# Tuning an antibody Fv against a RalGPS1-like protein

The target is the Ras-specific guanine nucleotide-releasing factor RalGPS1-like protein from Boreoeutheria, possibly just one domain of it.

Target sequence: MEGPLRRKTLLKEGRKPALASWSRYWVILSGSTLLYYGAKSLRGTDRKHYKSTPGKKVSIVGWMVQLPDDPEHPDIFQLNNPEKGNVYKFQTGSRFHAILWHKHLDDACKSNRPQ

Starting antibody Fv: VH: QVQLVQSGGEVKKPGASVKVSCKASGYTLTFSHISWVRQAPGQGLEWMGWINLKSGKTNYEQKFQGRVTMTTDTSTGTAYMELRSLTSDDTAVYYCAREGGLYYTFLVGGGKIVWGQGTTVTVSS VL: DIQLTQSPDSLAVSLGERATINCKSSQSLYDKDFKKNTLAWYQQKPGQPPKLLIYWASNRASGVPDRFSGSGSGTDFTLTISSLQAEDVAVYYCQQWMNNTPTFGGGTKVDIK

Predicted structure:
């Protein structure tokens, strides 16, 4: 599964960070690994507006994903790394995409072993 | 299950220091803070500060800045709180509490906070 | 520093009656990023550490009876015990954690009249 997402760090090591802003990524979920490709432009959402090499690779085995109960922002999901105490808010642009990401991420987080 | 076991009670003279230990047992390899809270006899709760068990980073309440040092021993899962230049006003029960940071604890941790049993420190002249 | 002022300092209530405890903050406890108030309530009985009752102003912690409820927003918060039981005799504290800097209220002692 892949697509454009905006990410904001809500908590870092259990604490509210002093500065937090939205960052744009093309994100690929490959097995239980998230690959983040940074944006090259301010607004484009097509793959060409994102870098060709990933800036981050991270395993999400043992993480948790939630759809927050917020009717004003139905396009959000939250991803929680309990090992580090990091919590990320992702904006997908639609309720449909938030649910779709949640399903795929939930399956990946519950994987016993990475492939 | 995480449990916190604190060191035994202590009697100190004014001007001395005290070092209270708080040993975490169980599965404590995940992220967490240890907070230190004290309560003087017949008084309310007073936050002293936090330490991150993994990084050793600290945040002290202003009242205790310069008198308190919080440390960790990650090999044993033990946190320490040292309070220097004791006065009779420091007579209290000292608690440690394991929480993932209160934002984390309440956002995703279900509000689960584990408390130590308390350590009585008596400062008498 | 955010100061929390509890009222009353002590309160005597007949069994089965309503107990109401107030907590006032020197600053708003509403966090725009979480859209929630950074306020919790604790119960403490003699010789015991505090026990969490309420977090995010109104969320009841697991195992806490329905008679405990929290309300309020911004700077004014209330803990309500709808029908006081004998086991509810304790000191109650509010706590805030806005911007990672927690403080406690001074406490409210609740007794049976």
């Amino acid at each position: 599964m892949e697509g454009p997402l905006r990410r904001k760090t809500l908590l870092k090591e259990g604490r509210k960070p002093a500065l937090a802003s939205w960052s744009r990524y093309w994100v690929i979920l490959s097995g239980s690994t998230l690959l983040y490709y940074g944006a090259k432009s301010l607004r484009g959402t097509d793959r060409k507006h994102y870098k060709s090499t990933p800036g981050k690779k991270v395993s999400i085995v043992g993480w948790m994903v939630q759809l927050p109960d917020d009717p004003e922002h139905p396009d959000i999901f939250q991803l929680n790394n309990p090992e580090k105490g990091n919590v990320y808010k992702f904006q997908t642009g639609s309720r449909f995409h938030a649910i779709l990401w949640h399903k795929h991420l939930d399956d990946a987080c519950k994987s016993n072993r990475p492939q | 299950q995480v449990q916190l076991v604190q060191s035994g009670g202590e009697v100190k003279k004014p001007g001395a220091s005290v070092k209270v230990s708080c040993k975490a047992s169980g599965y404590t390899l995940t992220f967490s803070h240890i907070s230190w809270v004290r309560q003087a006899p017949g008084q309310g709760l007073e936050w002293m500060g936090w330490i991150n068990l993994k990084s050793g980073k600290t945040n002290y309440e202003q009242k205790f800045q310069g008198r308190v040092t919080m440390t960790t021993d990650t090999s044993t899962g033990t946190a320490y709180m040292e309070l220097r230049s004791l006065t009779s006003d420091d007579t209290a029960v000292y608690y440690c509490a394991r929480e993932g940071g209160l934002y984390y604890t309440f956002l995703v941790g279900g509000g689960k906070i584990v408390w130590g049993q308390g350590t009585t420190v008596t400062v008498s002249s | 520093d955010i100061q929390l002022t509890q009222s009353p300092d002590s309160l005597a209530v007949s069994l089965g009656e309503r107990a109401t405890i107030n907590c006032k903050s020197s600053q708003s406890l509403y966090d725009k990023d979480f859209k929630k108030n950074t306020l919790a309530w604790y119960q403490q009985k003699p010789g015991q550490p505090p026990k969490l009752l309420i977090y995010w102003a109104s969320n009841r912690a697991s195992g806490v009876p329905d008679r405990f409820s929290g309300s309020g927003s911004g700077t004014d918060f209330t803990l309500t015990i709808s029908s006081l039981q004998a086991e509810d005799v304790a000191v109650y504290y509010c706590q805030q954690w806005m911007n990672n800097t927690p403080t406690f209220g001074g406490g409210t002692k609740v007794d049976i009249k």

Residues marked HC or LC belong to the binder's heavy or light chain, and unmarked ones to the target. Numbering runs sequentially along each chain, without an antibody numbering scheme. All structures and binding effects described here are predicted, and none is measured.

The site combines strand residues, including K8, L10, L11, N80, G85, V87 and K89, with loops carrying E13 to K16, D70, E72 and P82 to K84. At the start, HC Y103, Y104, L107 and V108 of CDR-H3 lie over the area around L11 and V87. HC F31 rests against E13, G14, K84 and G85, and HC W50 against R15. In CDR-L1, LC D31 pairs with K16, LC D33 with K8 and K16, and LC K35 with D70 and E72.

Each mutant is built on the current lead, the best design so far, and compared with it.

## HC V108F

What happens when this CDR-H3 valine becomes a phenylalanine?

Result: The mutant is predicted to bind better and becomes the current lead. The ring touches N80 and V87, just as the valine did, and probably covers that surface more fully. Elsewhere, HC Y104 gains a backbone hydrogen bond with G14, while HC L107 loosens its contact with L11.

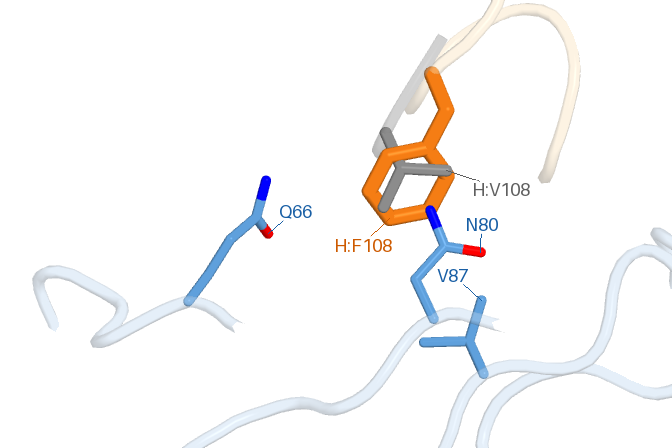
HC V108F beside target Q66, N80 and V87, with the old side chain in gray, the new one in orange and target residues in blue. Throughout, dashed lines are the polar contacts of just the one model drawn; some don't hold up in repeat predictions, and the text doesn't count them.

## LC D33V

How does a small hydrophobic residue fare in place of this CDR-L1 aspartate?

Result: It comes out far behind in the prediction. The aspartate forms salt bridges with K8 and K16, whereas valine only grazes L10 and K16. HC Y104 also loses its hydrogen bond to N80. The likely cost is leaving the target's lysines without this negative partner.

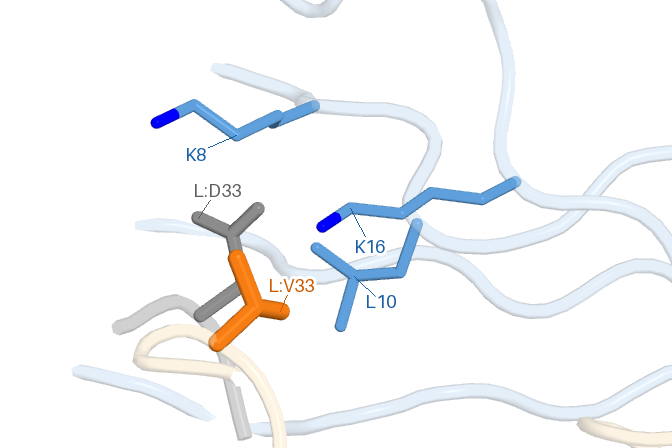
LC D33V with target K8, L10 and K16.

## HC G101T/LC D33Y

What about a threonine in CDR-H3 together with a tyrosine in CDR-L1?

Result: The calculation disfavors the pair. HC T101 hydrogen-bonds to the backbone of G14, which the glycine hardly reached, but HC Y104 loses its hold on G14. LC Y33 lies against K8, L10, K16 and A20 and hydrogen-bonds to the T9 and L10 backbone. These additions may fail to repay the aspartate's lost salt bridges, though the mutations' effects cannot be separated.

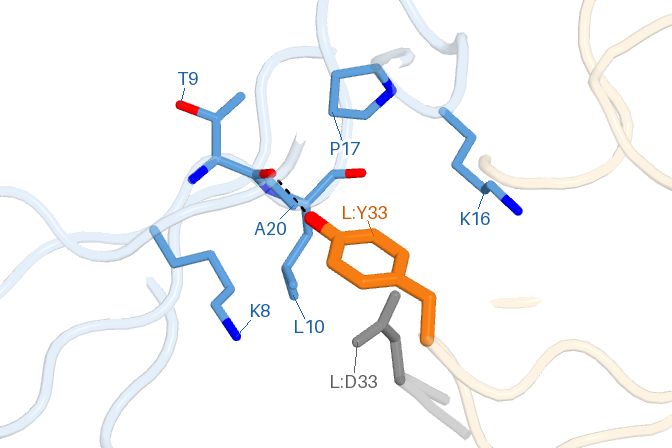
LC D33Y with target K8, T9, L10, K16 and A20.

## HC G101I

What does isoleucine alone do at that CDR-H3 glycine?

Result: The prediction is about level, so the current lead stays. Isoleucine settles against G14 and R15, where glycine made only faint contact. HC K57 gains a salt bridge with E13, but HC Y104 leaves L11 and HC F31 leaves G85. Gains and losses seem to cancel.

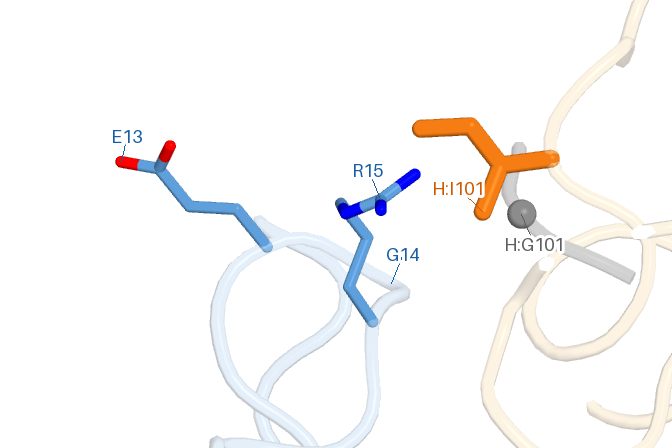
HC G101I with target E13, G14 and R15.

## HC L102P/Y104M/L107V

How does CDR-H3 respond to proline, methionine and valine at once?

Result: The mutant scores below the current lead in the calculation. HC Y104 spans L11, G14, N80, G85 and V87, with hydrogen bonds to G14 and N80, while methionine keeps only a contact with G14. HC P102 and HC V107 contribute little, much like the leucines they replace. Losing the broad tyrosine ring is a plausible cause, although proline could also alter the loop.

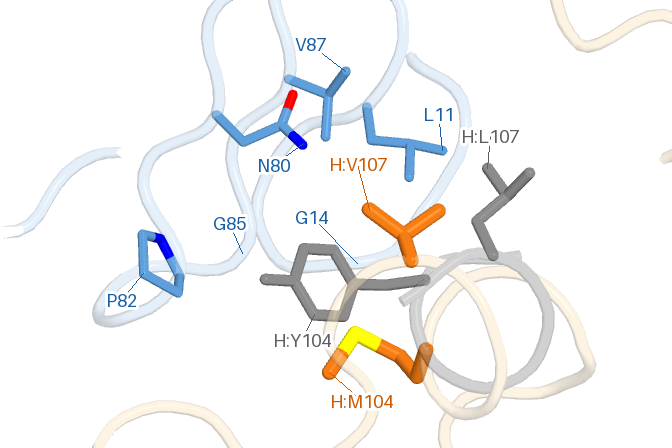
HC Y104M/L107V with target L11, G14, N80, G85 and V87.

## HC G100K/LC T38D

What follows from adding a lysine to CDR-H3 and an aspartate to CDR-L1?

Result: The pair is favored by the calculation and is carried forward. Direct contacts do not explain why: HC K100 only brushes G14, much as the glycine did, and LC position 38 has no lasting target contact before or after. HC F31 gains a backbone hydrogen bond with E83 as HC T30 loses its bond there. An indirect effect on loop shape is possible, but neither mutation can be credited alone.

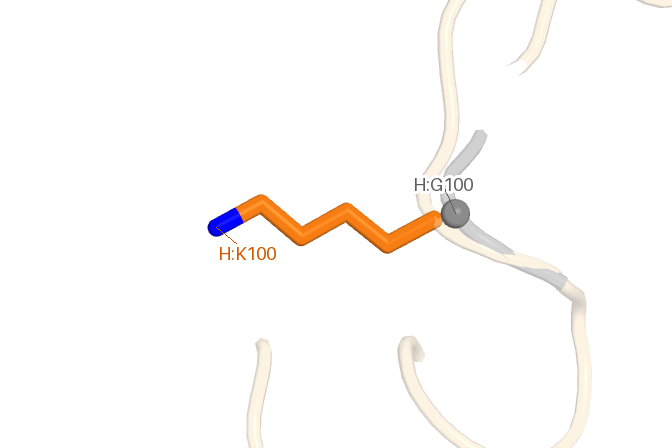
HC G100K, with no target residue close enough to be drawn.

## HC F31L/L107W

What if a ring leaves CDR-H1 while another enters CDR-H3?

Result: This mutant is predicted to bind worse. HC F31 covers E13, G14, E83, K84 and G85, but leucine touches only E83 and loses the backbone hydrogen bond. HC W107 merely skims Q78, as the old leucine skimmed L11. A flat ring may be better suited to lying across these two target loops.

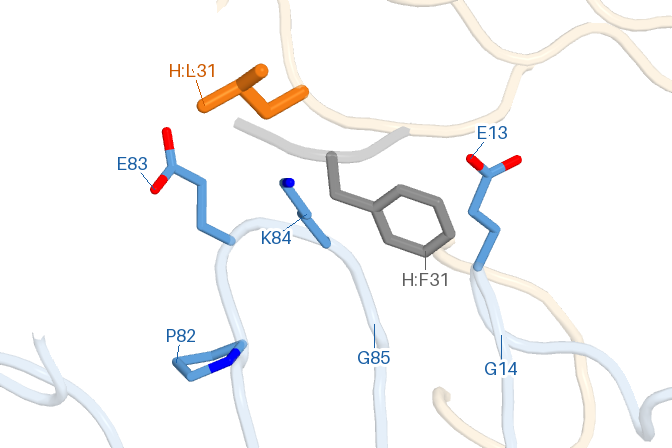
HC F31L with target E13, G14, E83, K84 and G85.

## HC W50D

How does aspartate compare with the CDR-H2 tryptophan facing R15?

Result: The two come out about even in the prediction, and the mutation is not kept. Tryptophan rests against R15, and aspartate forms a salt bridge with it. Arginine can partner either an aromatic face or a carboxylate, and here the exchange appears fair.

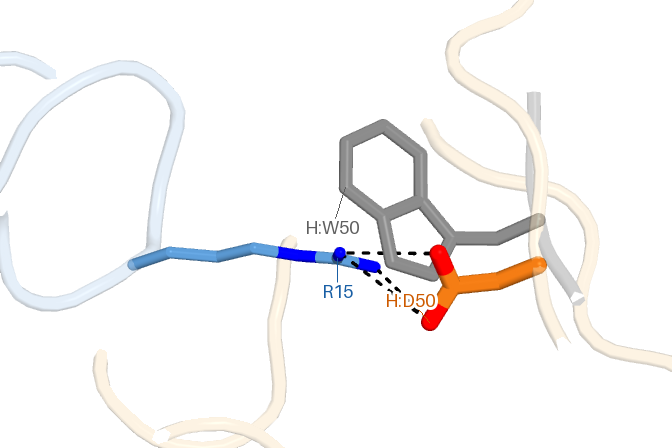
HC W50D with target R15.

## HC F31Y/Y104I/LC N100D

What comes of exchanging residues in CDR-H1, CDR-H3 and CDR-L3 together?

Result: The combination falls behind in the prediction. HC Y31 retains only K84 from the phenylalanine's footprint. HC I104 touches L11, G14 and G85 but gives up N80, V87 and the tyrosine's hydrogen bonds. LC D100 gains a salt bridge with R15 and loses the asparagine's hydrogen bond to the K16 backbone. With losses at every position, no single mutation can be blamed.

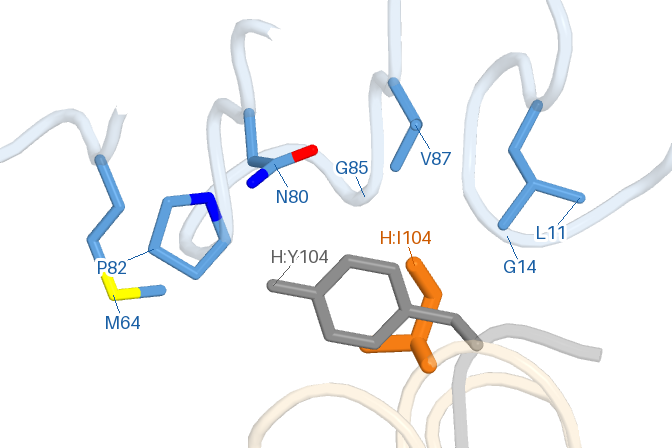
HC Y104I with target L11, G14, N80, G85 and V87.

## HC F31I/K100G/LC D33R

What is the effect of isoleucine in CDR-H1, a restored glycine in CDR-H3 and arginine in CDR-L1?

Result: The calculation strongly disfavors this mutant. HC I31 has only faint contacts with P82, E83 and K84, and HC position 100 remains marginal to the interface. LC R33 reaches A20 and the backbone of P17 and A18, but replaces the salt bridges to K8 and K16 with a positive charge beside K16. Repulsion and the missing CDR-H1 ring may both contribute.

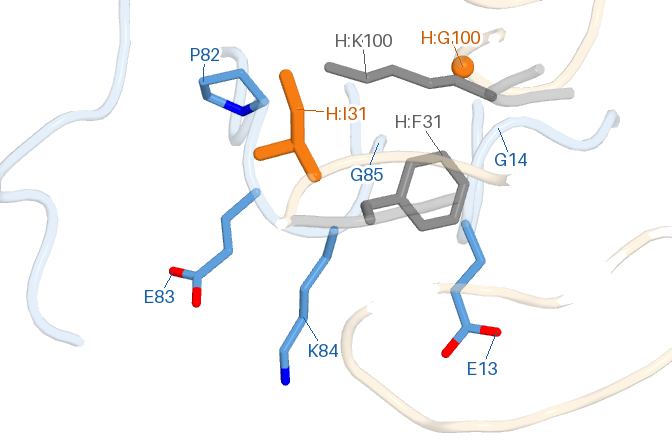
HC F31I/K100G with target E13, G14, P82, E83 and K84.

## LC D33H

How does histidine, polar but mostly neutral, perform in the aspartate's place?

Result: Predicted binding is worse. Histidine touches L10 and K16 but forms no salt bridge with K8 or K16, and HC N52 loses a hydrogen bond to E13. Together with the valine, tyrosine and arginine mutants, this suggests that negative charge is what matters at LC position 33.

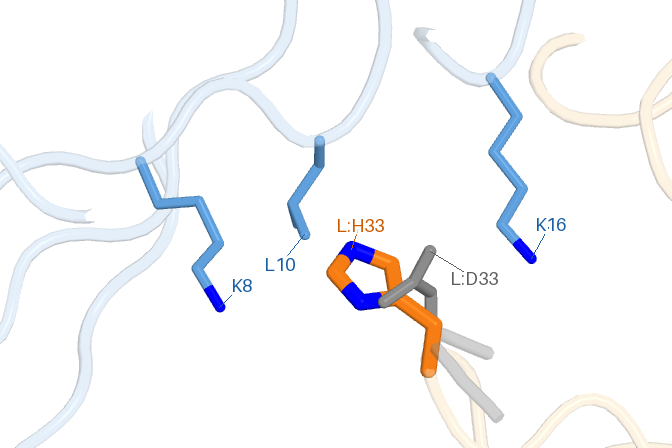
LC D33H with target K8, L10 and K16.

## HC F31Q/LC K35H/N100F

What happens with glutamine in CDR-H1, histidine in CDR-L1 and phenylalanine in CDR-L3?

Result: The mutant scores far below the current lead in the calculation. The binder shifts on the target, and HC Q31 keeps only K84. LC H35 hydrogen-bonds to D70 in place of the lysine's salt bridges with D70 and E72. LC F100 leaves R15 and K16 for A18, and HC Y104 loses L11 and N80. The damage is probably shared, since several anchors weaken together.

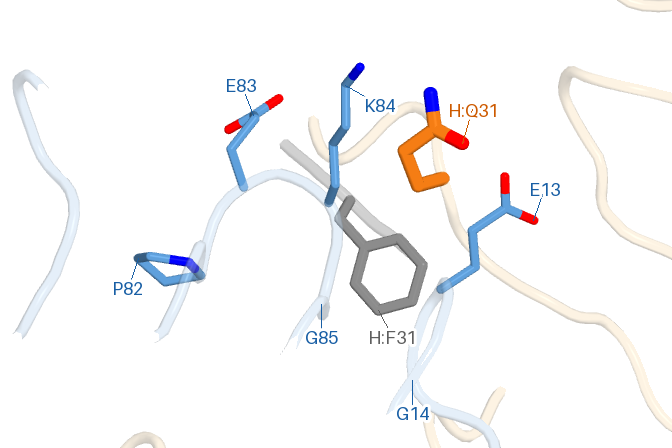
HC F31Q with target E13, G14, E83, K84 and G85.

## HC K54R/Y103E/Y104V

What if both CDR-H3 tyrosines are replaced while a CDR-H2 lysine becomes arginine?

Result: The prediction puts this mutant behind. HC R54 gains a salt bridge with E13, where the lysine only brushed E83. However, HC E103 keeps L11 without K16, HC V104 touches only G85, and LC D33 loses its bridge to K16. The shrunken footprint at HC position 104 echoes the methionine and isoleucine mutants, though none isolates that position.

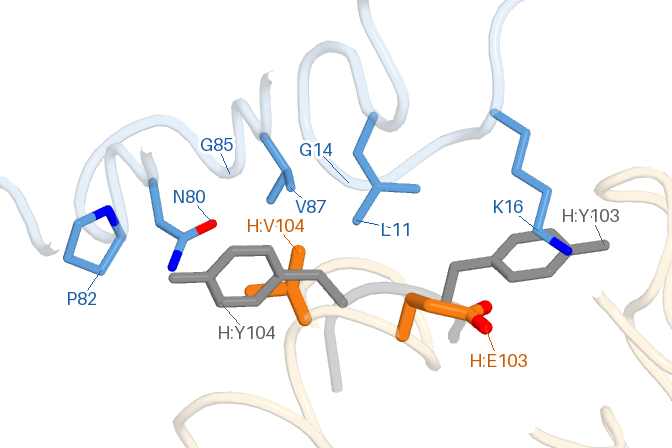
HC Y103E/Y104V with target L11, G14, K16, N80, G85 and V87.

## HC Y103R

How does arginine alone do at the first of those tyrosines?

Result: It is disfavored by the calculation. Arginine touches L11 and K16 as tyrosine did, but LC D33 loses its bridge to K16 and HC F31 its backbone bond with E83. Repulsion from K16 is conceivable, yet the same bonds vanish in the mutant with glutamate here, so the contacts leave the cause open.

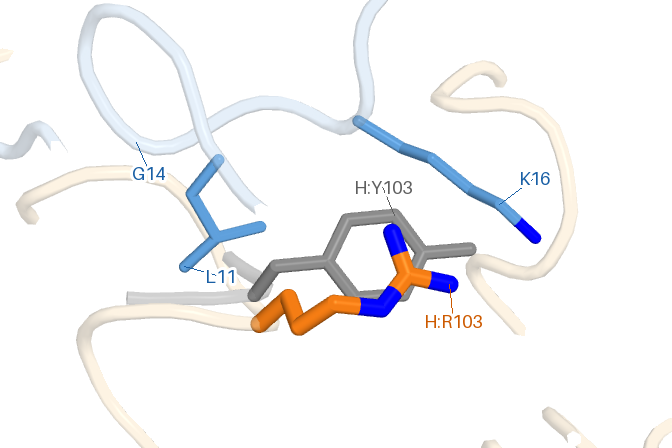
HC Y103R with target L11, G14 and K16.

## HC F31Y/W50D/Y103G

What happens when two mutations seen earlier join a glycine in CDR-H3?

Result: The mutant comes out ahead in the prediction and becomes the current lead. HC Y31 keeps most of the phenylalanine's footprint and hydrogen-bonds to the backbone of E13 and G14. HC D50 again trades ring contact for a salt bridge with R15, while HC G103 gives up L11 and K16.

The binder shifts its position: HC L102 meets R15, HC Y104 leaves G14 and N80 for K16, and the HC L107 backbone hydrogen-bonds to N80. Removing the side chain at HC position 103 may make room for this. Since HC W50D was neutral alone and HC F31Y appeared in a disfavored mutant, the credit belongs to the combination.

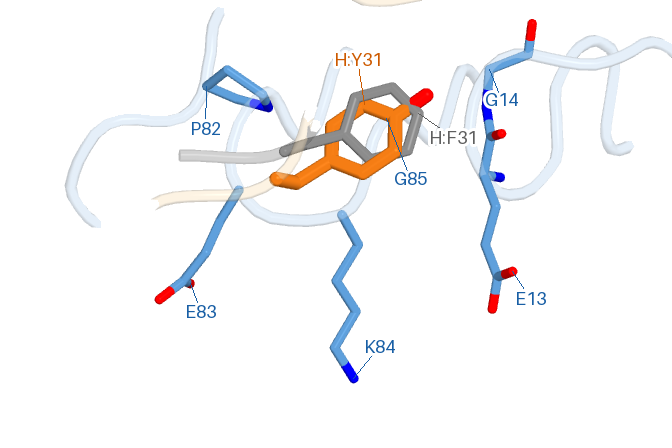
HC F31Y with target E13, G14, E83, K84 and G85.

## The resulting design

The best design carries HC F31Y/W50D/G100K/Y103G/V108F and LC T38D. It is predicted to bind far better than the starting Fv, and its interface is modelled with confidence.

Final sequence: VH: QVQLVQSGGEVKKPGASVKVSCKASGYTLTYSHISWVRQAPGQGLEWMGDINLKSGKTNYEQKFQGRVTMTTDTSTGTAYMELRSLTSDDTAVYYCAREKGLGYTFLFGGGKIVWGQGTTVTVSS VL: DIQLTQSPDSLAVSLGERATINCKSSQSLYDKDFKKNDLAWYQQKPGQPPKLLIYWASNRASGVPDRFSGSGSGTDFTLTISSLQAEDVAVYYCQQWMNNTPTFGGGTKVDIK

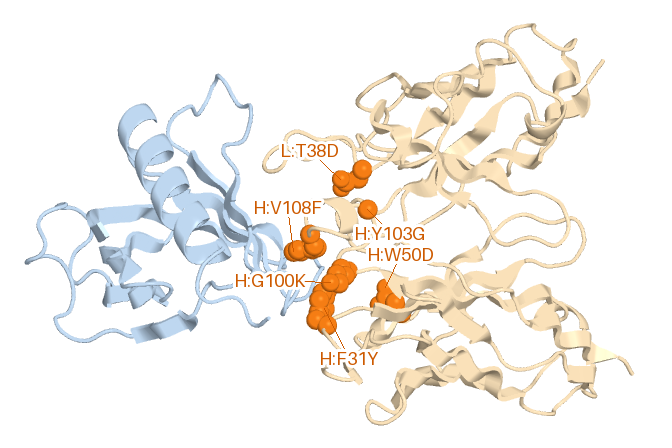
The whole final complex, with the target in pale blue, the binder in pale orange and side chains that differ from the start as orange spheres.

## What this target wants

The predictions favor acidic partners for the target's basic residues. LC D33 has the clearest support, and in the final design it pairs with K8 and K89. K16 is met by LC D31 and LC D38, and R15 by HC E99 and HC D50, although tryptophan does about as well at HC position 50 before the shift. LC K35 supplies the opposite charge for D70 and E72, and LC N100 hydrogen-bonds to the K16 backbone.

They also favor aromatic rings on the less charged surfaces. HC F108, the only mutation favored on its own, ends up covering L11, M64, N80 to P82, G85 and V87, while LC F34 lies against L10, L11 and V87. Every favored mutant keeps tyrosine at HC position 104 and phenylalanine or tyrosine at HC position 31, though the evidence at both comes from combined mutations.

The predictions argue against removing or reversing the charge at LC position 33, against nonaromatic residues at HC positions 31 and 104, and against arginine at HC position 103, where glycine suits the final combination. Extra contacts alone, as with HC G101I, bring no predicted gain when established ones slip away.